Antibody Fv variants against a polymer-forming cytoskeletal protein

The target was a polymer-forming cytoskeletal protein from Spirochaetota, possibly a single domain of it: MPIDEFNKIDEEYFTTTLEEDFYFEGDLKTEQSLIVKGIVKGTLQTSGLLVVGPNSTITADVRAKKLQCFGKIIGNILVEDDVYFHSPSIITGDVSAPEITLENGCILNGRVTMKK

The starting Fv, with heavy chain (HC) and light chain (LC) each numbered sequentially: VH: DVQLQESGPSLVKPSQTLSLTCSVTGDSITSDFWSWIRKFPGNRLEYMGYVYDDDDADYNPSLKSRISITRDTSKNQYYLDLNSVTTEDTATYYCANGFEKYWGQGTLVTVSA VL: DIVLTQSPATLSVTPGNSVSLSCRASQSVEGMVHWYQQKSHESPRLLIKYADQLMSGIPSRFSGSGSGTDFTLSINSVETEDFGMYFCQQSRSFPYTFGGGTKLEIK

The predicted pose of the binder on its target:
């Protein structure tokens, strides 16, 4: 199943899940880990883990401690620890993090900067 | 609300180093990346670069050999050093947060003998 | 570097009329275009991010549109406080670049 890896995410560890029918435009800031399955526009910031679901579309400046992305992001991404782009994610923009993993089949259109 | 304020000399001689400070209030400097942008006479804007960690910054390739952007988290400040200036570096210098939502007032720096 | 070309360079308008400002990119920027207003002796003010996302506190008479290479800032019923410089910026490819600006002035 194309979404089997996303289904392994244990949502019980997340305080907030934004479901597929969620739409938000503005500045979203939280200290909690977050699963986004819907649409977010503007800025998206967490000091925890951000998980972007396979049907999610983010058009935003993104900052997180860790990122796992299964969906689409248009924007520039700054991550403190590690980024994992799962197939079939599509990223347009620049990505900065100390560790960046791209699964075979994901698309990244932008600059990747490995922080020191 | 986040506020940024530039400070430094308004006049620098050719071949010297232009050094500016941006003081940040209302947010921790560690929560974002922080940029320098300049506006030349004639309304041309140039993105100079940004800093996001004590040792990590990215610079416009046009300035790469001359520019340094650093930060001091204890003072909640970040800095621009531009080496070997010429009269073509005369501009209004702005500091801004990494996504350019908040800008300083700008400071005019004139490079003249 | 991606070149952004703004047109017209100067736009004269009577308050109450509507205007559109153009920004064209030398290659696709995937909707990663942002619009700023700068009045005399002020710092730039972010109006719109990502082509069409109106920033909080910006009047609803401002709107943006476009994708790929062609972008438009529209001001419906221009007010006297709107006169000044308008710049577009792309954040698709570093170094991020700005257009040359459009001056909006009273007719």
């Amino acid at each position: 199943m194309p979404i089997d890896e996303f289904n392994k995410i244990d949502e019980e560890y997340f305080t907030t899940t934004l479901e597929e029918d969620f739409y938000f435009e503005g500045d979203l800031k939280t200290e909690q880990s977050l699963i986004v399955k819907g649409i977010v526009k503007g800025t998206l910031q967490t000091s925890g883990l951000l998980v972007v679901g396979p049907n999610s579309t983010i058009t935003a400046d993104v900052r997180a401690k860790k990122l796992q992305c299964f969906g689409k992001i248009i924007g520039n991404i700054l991550v403190e620890d590690d980024v994992y782009f799962h197939s079939p994610s599509i990223i347009t923009g620049d990505v900065s993090a100390p560790e960046i993993t791209l699964e075979n089949g994901c698309i990244l259109n932008g600059r990747v900067t490995m922080k020191k | 609300d986040v506020q940024l304020q530039e400070s430094g000399p308004s006049l620098v001689k050719p071949s010297q180093t232009l050094s500016l400070t941006c003081s940040v209030t209302g947010d921790s400097i560690t929560s974002d990346f922080w940029s320098w942008i300049r506006k030349f006479p004639g309304n041309r804007l140039e993105y100079m670069g940004y800093v996001y960690d004590d040792d990590d910054a990215d610079y416009n390739p046009s300035l790469k050999s001359r520019i340094s952007i650093t930060r001091d988290t204890s003072k909640n400040q970040y800095y621009l050093d531009l080496n070997s200036v010429t009269t073509e570096d005369t501009a209004t210098y702005y500091c801004a947060n990494g996504f350019e939502k908040y800008w300083g007032q700008g400071t005019l720096v004139t490079v003249s003998a | 570097d991606i070149v952004l070309t703004q047109s017209p360079a100067t736009l004269s308008v009577t308050p109450g009329n509507s205007v559109s400002l153009s920004c064209r990119a030398s290659q696709s920027v995937e909707g990663m275009v942002h619009w700023y207003q700068q009045k005399s002796h002020e710092s730039p003010r972010l109006l719109i991010k990502y082509a069409d996302q109106l920033m909080s506190g910006i009047p609803s008479r401002f709107s943006g549109s476009g994708s790929g290479t062609d972008f438009t800032l529209s001001i419906n019923s221009v007010e006297t406080e709107d006169f000044g410089m308008y710049f577009c910026q792309q954040s698709r490819s570093f170094p991020y670049t700005f257009g040359g600006g459009t001056k909006l002035e009273i007719k």

All structures and outcomes described here were predicted by computation, and none was checked in an experiment.

The first variant combined LC Y50→N in CDR-L2 with LC R92→G in CDR-L3. The tyrosine had rested against target T59, A60, D61 and G75 and hydrogen-bonded to D61, while the arginine had contacted target T92 and N109, bonding to the latter's backbone. Computed binding went down sharply. The complex could not be modelled reliably, so no new contacts could be assigned. Shrinking two large side chains probably removed too much of the interface, though their separate costs were unknown.

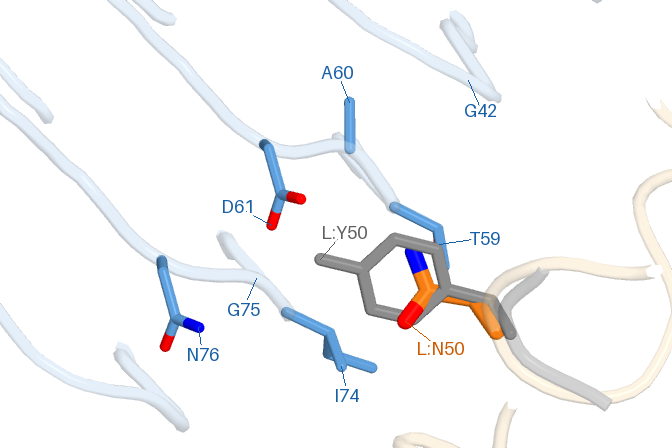
LC Y50→N near target T59, A60, D61 and G75, with the old side chain in gray, the new one in orange and target residues in blue. The close-ups each come from a single predicted structure, whose polar contacts are dashed; the discussion ignores those that don't recur across predictions.

HC D32→G in CDR-H1 was paired with LC Q53→Y in CDR-L2. The aspartate had formed a salt bridge with target R63, and the glutamine had touched target E25 and K41 and bonded to the backbone of G42 and T59. This variant came out behind the starting design in the prediction. The glycine only grazed target R63 and L78. The tyrosine lay against target E25, G26 and G42, bonding to the G26 backbone. LC D52 gained a salt bridge to target K41, while LC R92 stopped packing against target N109. Either substitution could have caused the loss.

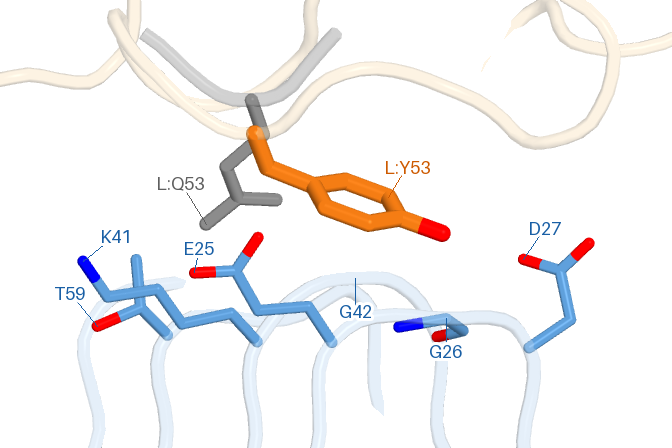
LC Q53→Y beside target E25, G26, K41, G42 and T59.

HC Y52→Q replaced a CDR-H2 tyrosine that leaned on target K115. Predicted binding was essentially unchanged, and the starting design remained the template. The glutamine kept the K115 contact and added a hydrogen bond to target S96, suggesting that a polar side chain of sufficient reach could stand in for the ring.

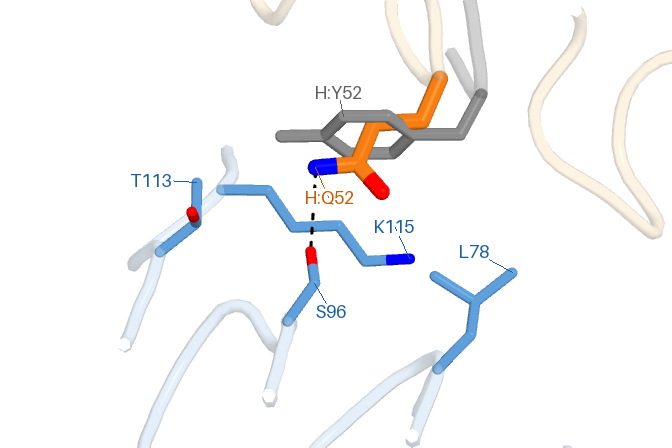
HC Y52→Q with target L78, S96 and K115.

HC D32→N removed the charge from the residue that paired with target R63, while keeping its size. Predicted affinity held about level, and the substitution was not kept. The asparagine had little contact with R63, so the salt bridge had apparently been worth little, as is common when water competes for both charges.

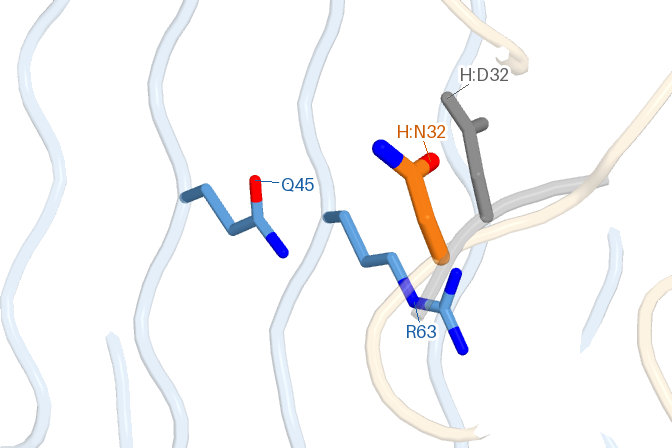
HC D32→N next to target Q45 and R63.

HC D32→R and HC F33→S changed adjacent CDR-H1 residues, the partner of target R63 and a ring lying on target L78. The result was a predicted loss. The arginine bonded to R63 through a backbone contact but brought its positive charge close to target K29. The serine lost L78 and merely brushed R63. Charge repulsion and lost hydrophobic contact were both plausible causes.

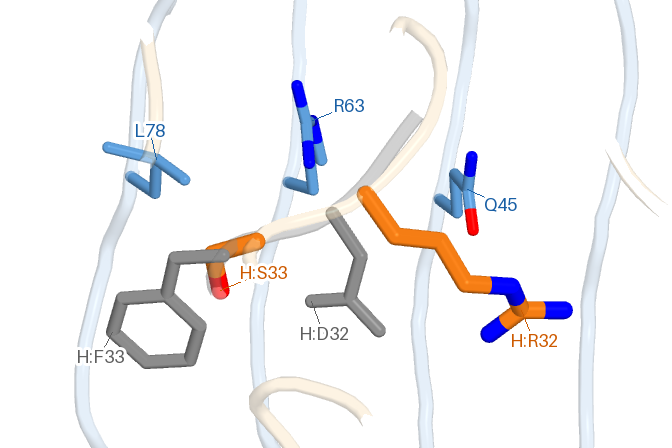
HC D32→R and HC F33→S with target Q45, R63 and L78.

HC F33→Y added a hydroxyl to the ring on target L78, and came with HC E100→Q at a CDR-H3 position that made no lasting target contact. Predicted binding was improved, and both substitutions entered the template. The tyrosine still sat on L78 and the glutamine still had no stable partner, so the contacts explained neither the gain nor which substitution supplied it.

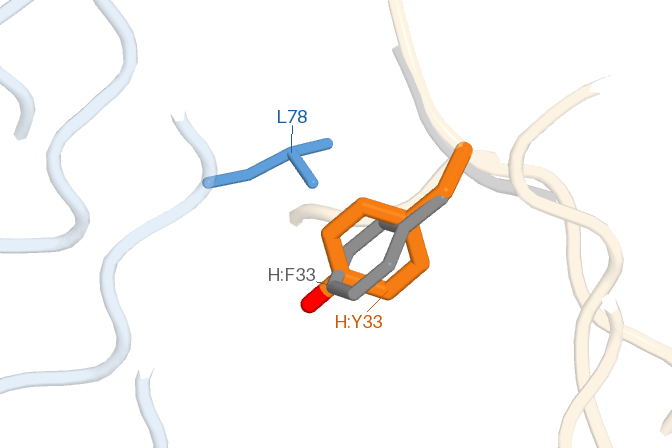
HC F33→Y against target L78.

HC Y52→L was combined with HC F99→G in CDR-H3. In the new template, the tyrosine touched target L78 and K115, and the phenylalanine covered target T43, D61 and R63. Predicted affinity fell. The leucine kept only K115, and the glycine scarcely reached D61. Packing was also lost between HC D56 and target K115, and between LC Y50 and target D61. Removing the CDR-H3 ring was a likely cause, although the leucine could have contributed.

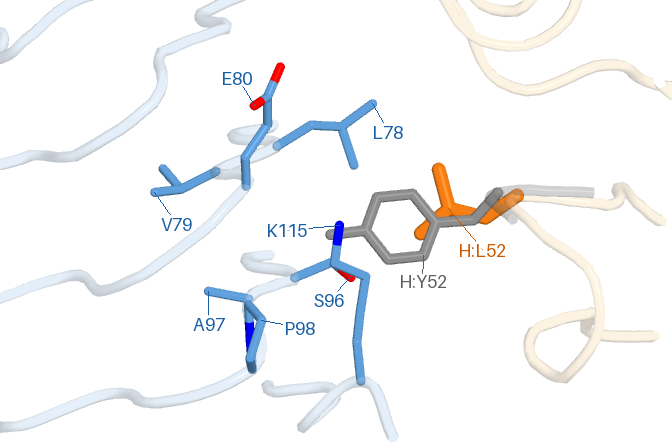
HC Y52→L among target L78, S96 and K115.

LC Q53→I put a branched hydrocarbon in place of the glutamine that touched target E25 and K41 and bonded to the backbone of G42 and T59. Computed binding went up, and this variant became the template. The isoleucine gave up both hydrogen bonds and settled against target K41 and G42. A compact nonpolar group may have suited the lysine's hydrocarbon stem and the open surface at the glycine better than an amide did.

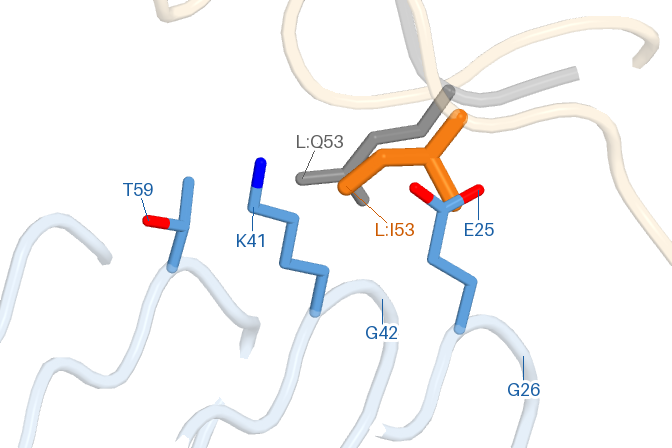
LC Q53→I with target E25, K41, G42 and T59.

LC R92→T shortened the residue that lay along target T92 and hydrogen-bonded to the N109 backbone. A large predicted loss followed. The threonine made neither contact and only skimmed target D94, and a new contact between LC I53 and target E25 did not compensate. The arginine's length was probably needed to reach the N109 backbone, which also fitted the earlier result with glycine here.

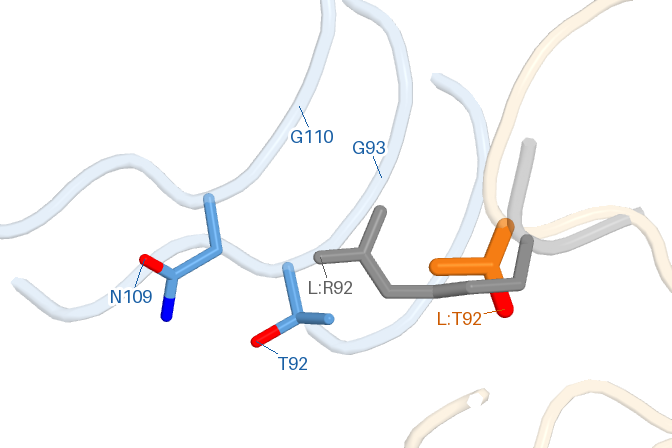
LC R92→T near target T92, G93, N109 and G110.

HC Y52→L and HC F99→G were tried together again, now on the template carrying LC I53. As before, the tyrosine had touched target L78 and K115, and the phenylalanine target T43, D61 and R63. The pair came out behind in the prediction. This time the leucine held both of the tyrosine's partners and LC I53 picked up target E25, while the glycine kept only a faint contact with target D61. That pointed toward the missing phenylalanine, without isolating it.

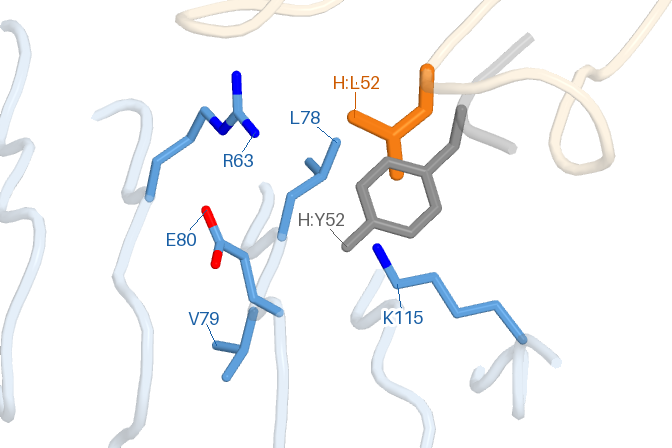
HC Y52→L with target L78, E80 and K115.

HC F99→R on its own exchanged the ring over target T43, D61 and R63 for a flexible, charged side chain. Predicted binding was reduced. The arginine touched and hydrogen-bonded to T43 but made no salt bridge with D61. HC D32 lost its salt bridge to target R63, although it and HC T30 gained backbone hydrogen bonds to that residue, and LC I53 reached target E25. The added polar contacts seemed a poor substitute for a broad, flat ring.

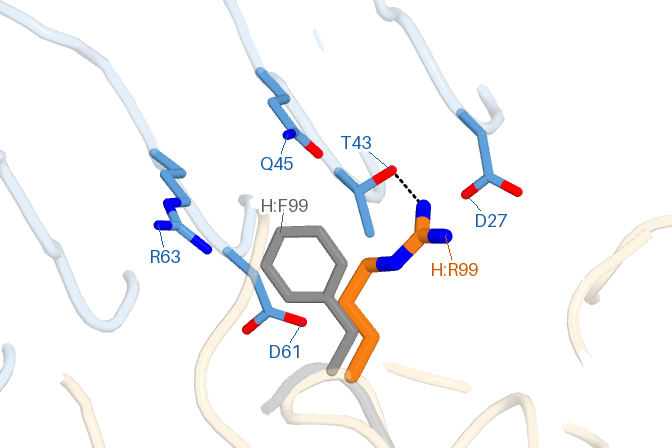
HC F99→R over target T43, Q45, D61 and R63.

HC D32→L replaced the salt-bridge partner of target R63 with a nonpolar residue of similar size. Predicted affinity rose, and the leucine was carried into the template. It packed against R63, presumably using the arginine's hydrocarbon stem or flat face. Farther away, target K115 gained a backbone hydrogen bond with HC A57 and a salt bridge with HC D58, and HC K101 drew against target D27. Some of the gain may therefore have come from better seating of the whole HC.

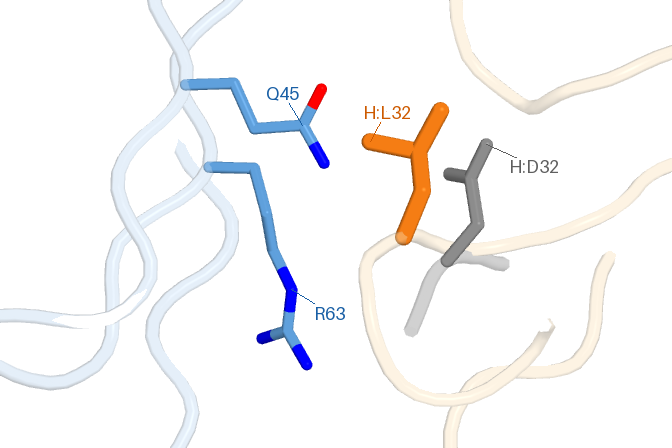
HC D32→L beside target Q45 and R63.

LC I53→Y introduced a large ring where the isoleucine met target K41 and G42. Computed binding went down. The tyrosine kept both partners, extended to target E25 and G26 and bonded to the G26 backbone, and LC D52 again formed a salt bridge with target K41. The contacts thus did not explain the loss, though it suggested that tyrosine had also been a liability in the earlier double variant.

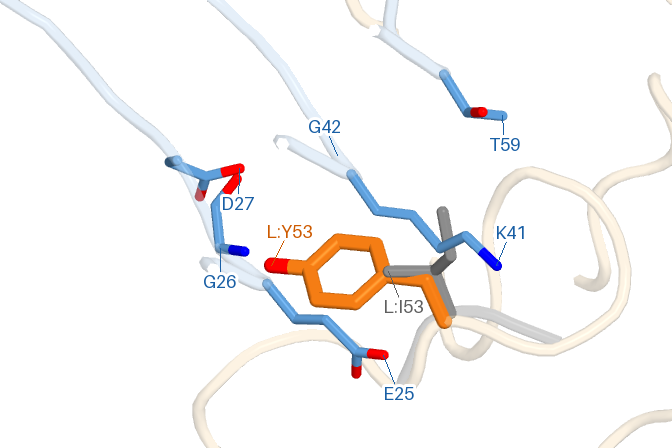
LC I53→Y with target E25, G26, K41 and G42.

LC Y96→S changed a CDR-L3 tyrosine that hydrogen-bonded to target N76 and D94. The prediction placed this variant behind the template. The serine had no persistent target contact, most likely because its hydroxyl sat too close to the binder's backbone to reach either partner.

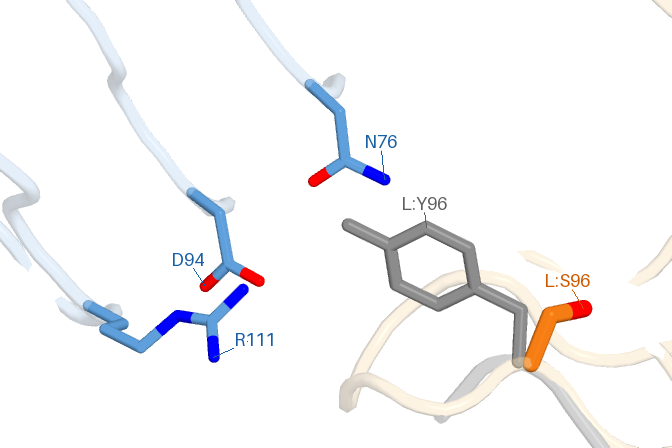
LC Y96→S facing target N76, D94 and R111.

LC Y50→R replaced the ring that spread across target T59, A60, D61 and G75, with hydrogen bonds to the D61 side chain and the backbone of A60 and D61. Predicted affinity fell steeply. As with the variant carrying asparagine here, no dependable arrangement of the complex emerged. Arginine could in principle have paired with D61, but the site appeared to need tyrosine's combination of a flat ring and a well-placed hydroxyl.

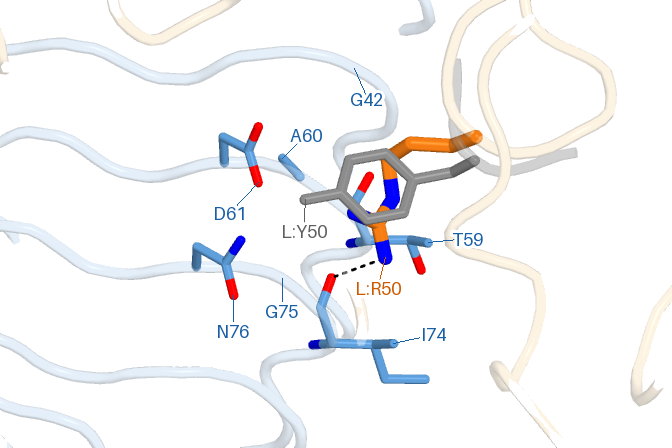
LC Y50→R at target T59, A60, D61 and G75.

HC L32→S put a small polar residue where the leucine pressed on target R63. Predicted binding was greatly reduced. The serine made no steady contact, and HC A57 and HC D58 lost the bonds to target K115 that had arrived with the leucine. This supported the idea that nonpolar bulk at R63 helped position the HC as far away as CDR-H2.

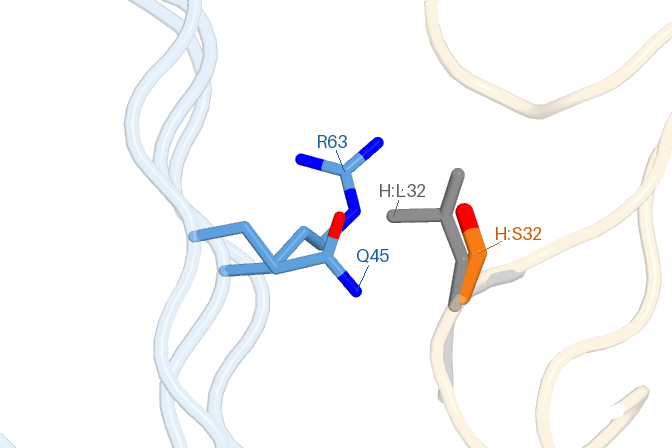
HC L32→S near target Q45 and R63.

HC F99→L kept a hydrophobic side chain but removed the ring, which in this template covered target T43, Q45 and D61. Computed binding went down by a wide margin. The leucine retained T43 and D61 but missed Q45, and packing was lost between HC K101 and target D27 and between LC K49 and target T43. Together with the glycine and arginine variants, this implied that the ring's breadth mattered beyond hydrophobicity alone.

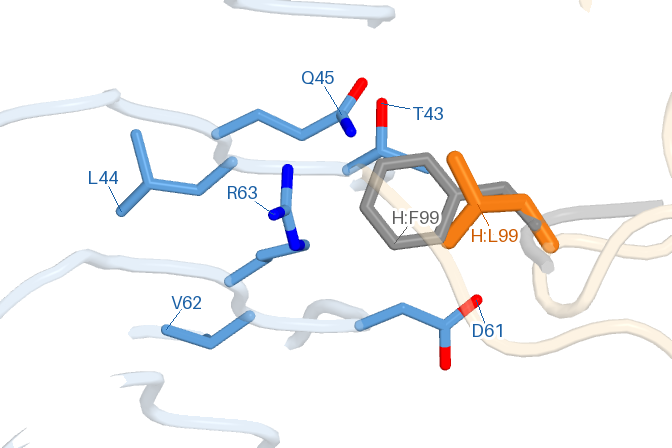
HC F99→L over target T43, Q45, D61 and R63.

LC M32→L altered a CDR-L1 methionine lying on target I74, G75 and G93. It produced a large predicted loss. The leucine made only glancing contacts with target I74, N76, T92 and G93. LC Y96 lost its hydrogen bond to target N76, while LC I53 gained a contact with target T59. Methionine's slender, flexible chain probably fitted the surface formed by the two glycines in a way that branched leucine could not.

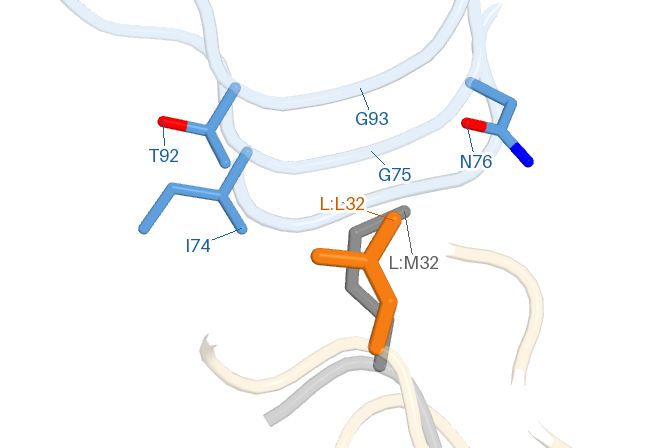
LC M32→L among target I74, G75, N76, T92 and G93.

The best design was the template established by HC D32→L, which also carried HC F33→Y, HC E100→Q and LC Q53→I. It came out far ahead of the starting Fv in the prediction, with a confidently modelled interface.

Its sequence was: VH: DVQLQESGPSLVKPSQTLSLTCSVTGDSITSLYWSWIRKFPGNRLEYMGYVYDDDDADYNPSLKSRISITRDTSKNQYYLDLNSVTTEDTATYYCANGFQKYWGQGTLVTVSA VL: DIVLTQSPATLSVTPGNSVSLSCRASQSVEGMVHWYQQKSHESPRLLIKYADILMSGIPSRFSGSGSGTDFTLSINSVETEDFGMYFCQQSRSFPYTFGGGTKLEIK

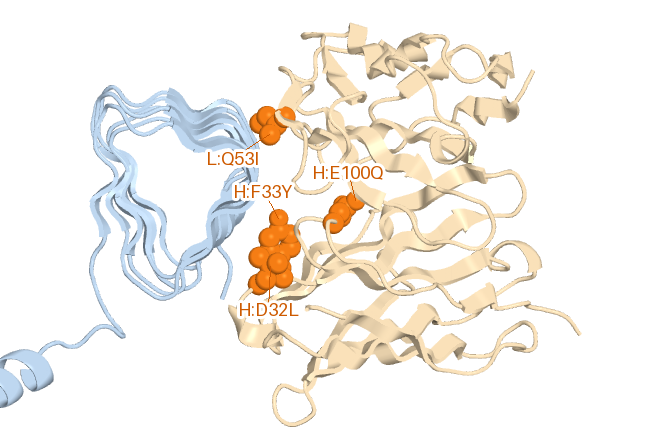
The whole final complex, with the target in pale blue, the binder in pale orange and side chains that differ from the start as orange spheres.

Overall, the predictions favored close shape matching across the target's strands. The interface rested on tyrosine at LC 50 over target T59, A60, D61 and G75, phenylalanine at HC 99 over target T43, Q45 and D61, and unbranched methionine at LC 32 on target I74, G75 and G93. Long hydrogen-bonding side chains were preferred in CDR-L3, with LC R92 reaching the backbone of target N109 and LC Y96 reaching target N76 and D94.

Compact nonpolar residues did best against two of the target's basic side chains, with leucine at HC 32 on target R63 and isoleucine at LC 53 on target K41. A ring at HC 33 covered target L78 in the best design, and HC 52 accepted glutamine in the starting one. The salt bridges from LC K49 to target D61, HC K101 to target D27, HC D27 to target K29 and HC D58 to target R111 and K115 were never probed directly.

The predictions argued against shortening LC R92 or LC Y96, replacing the rings at LC 50 or HC 99, and using leucine at LC 32, tyrosine at LC 53 or serine at HC 32. Positive charge near target K29 was also suspect, and extra hydrogen bonds or salt bridges were no guarantee of a predicted gain.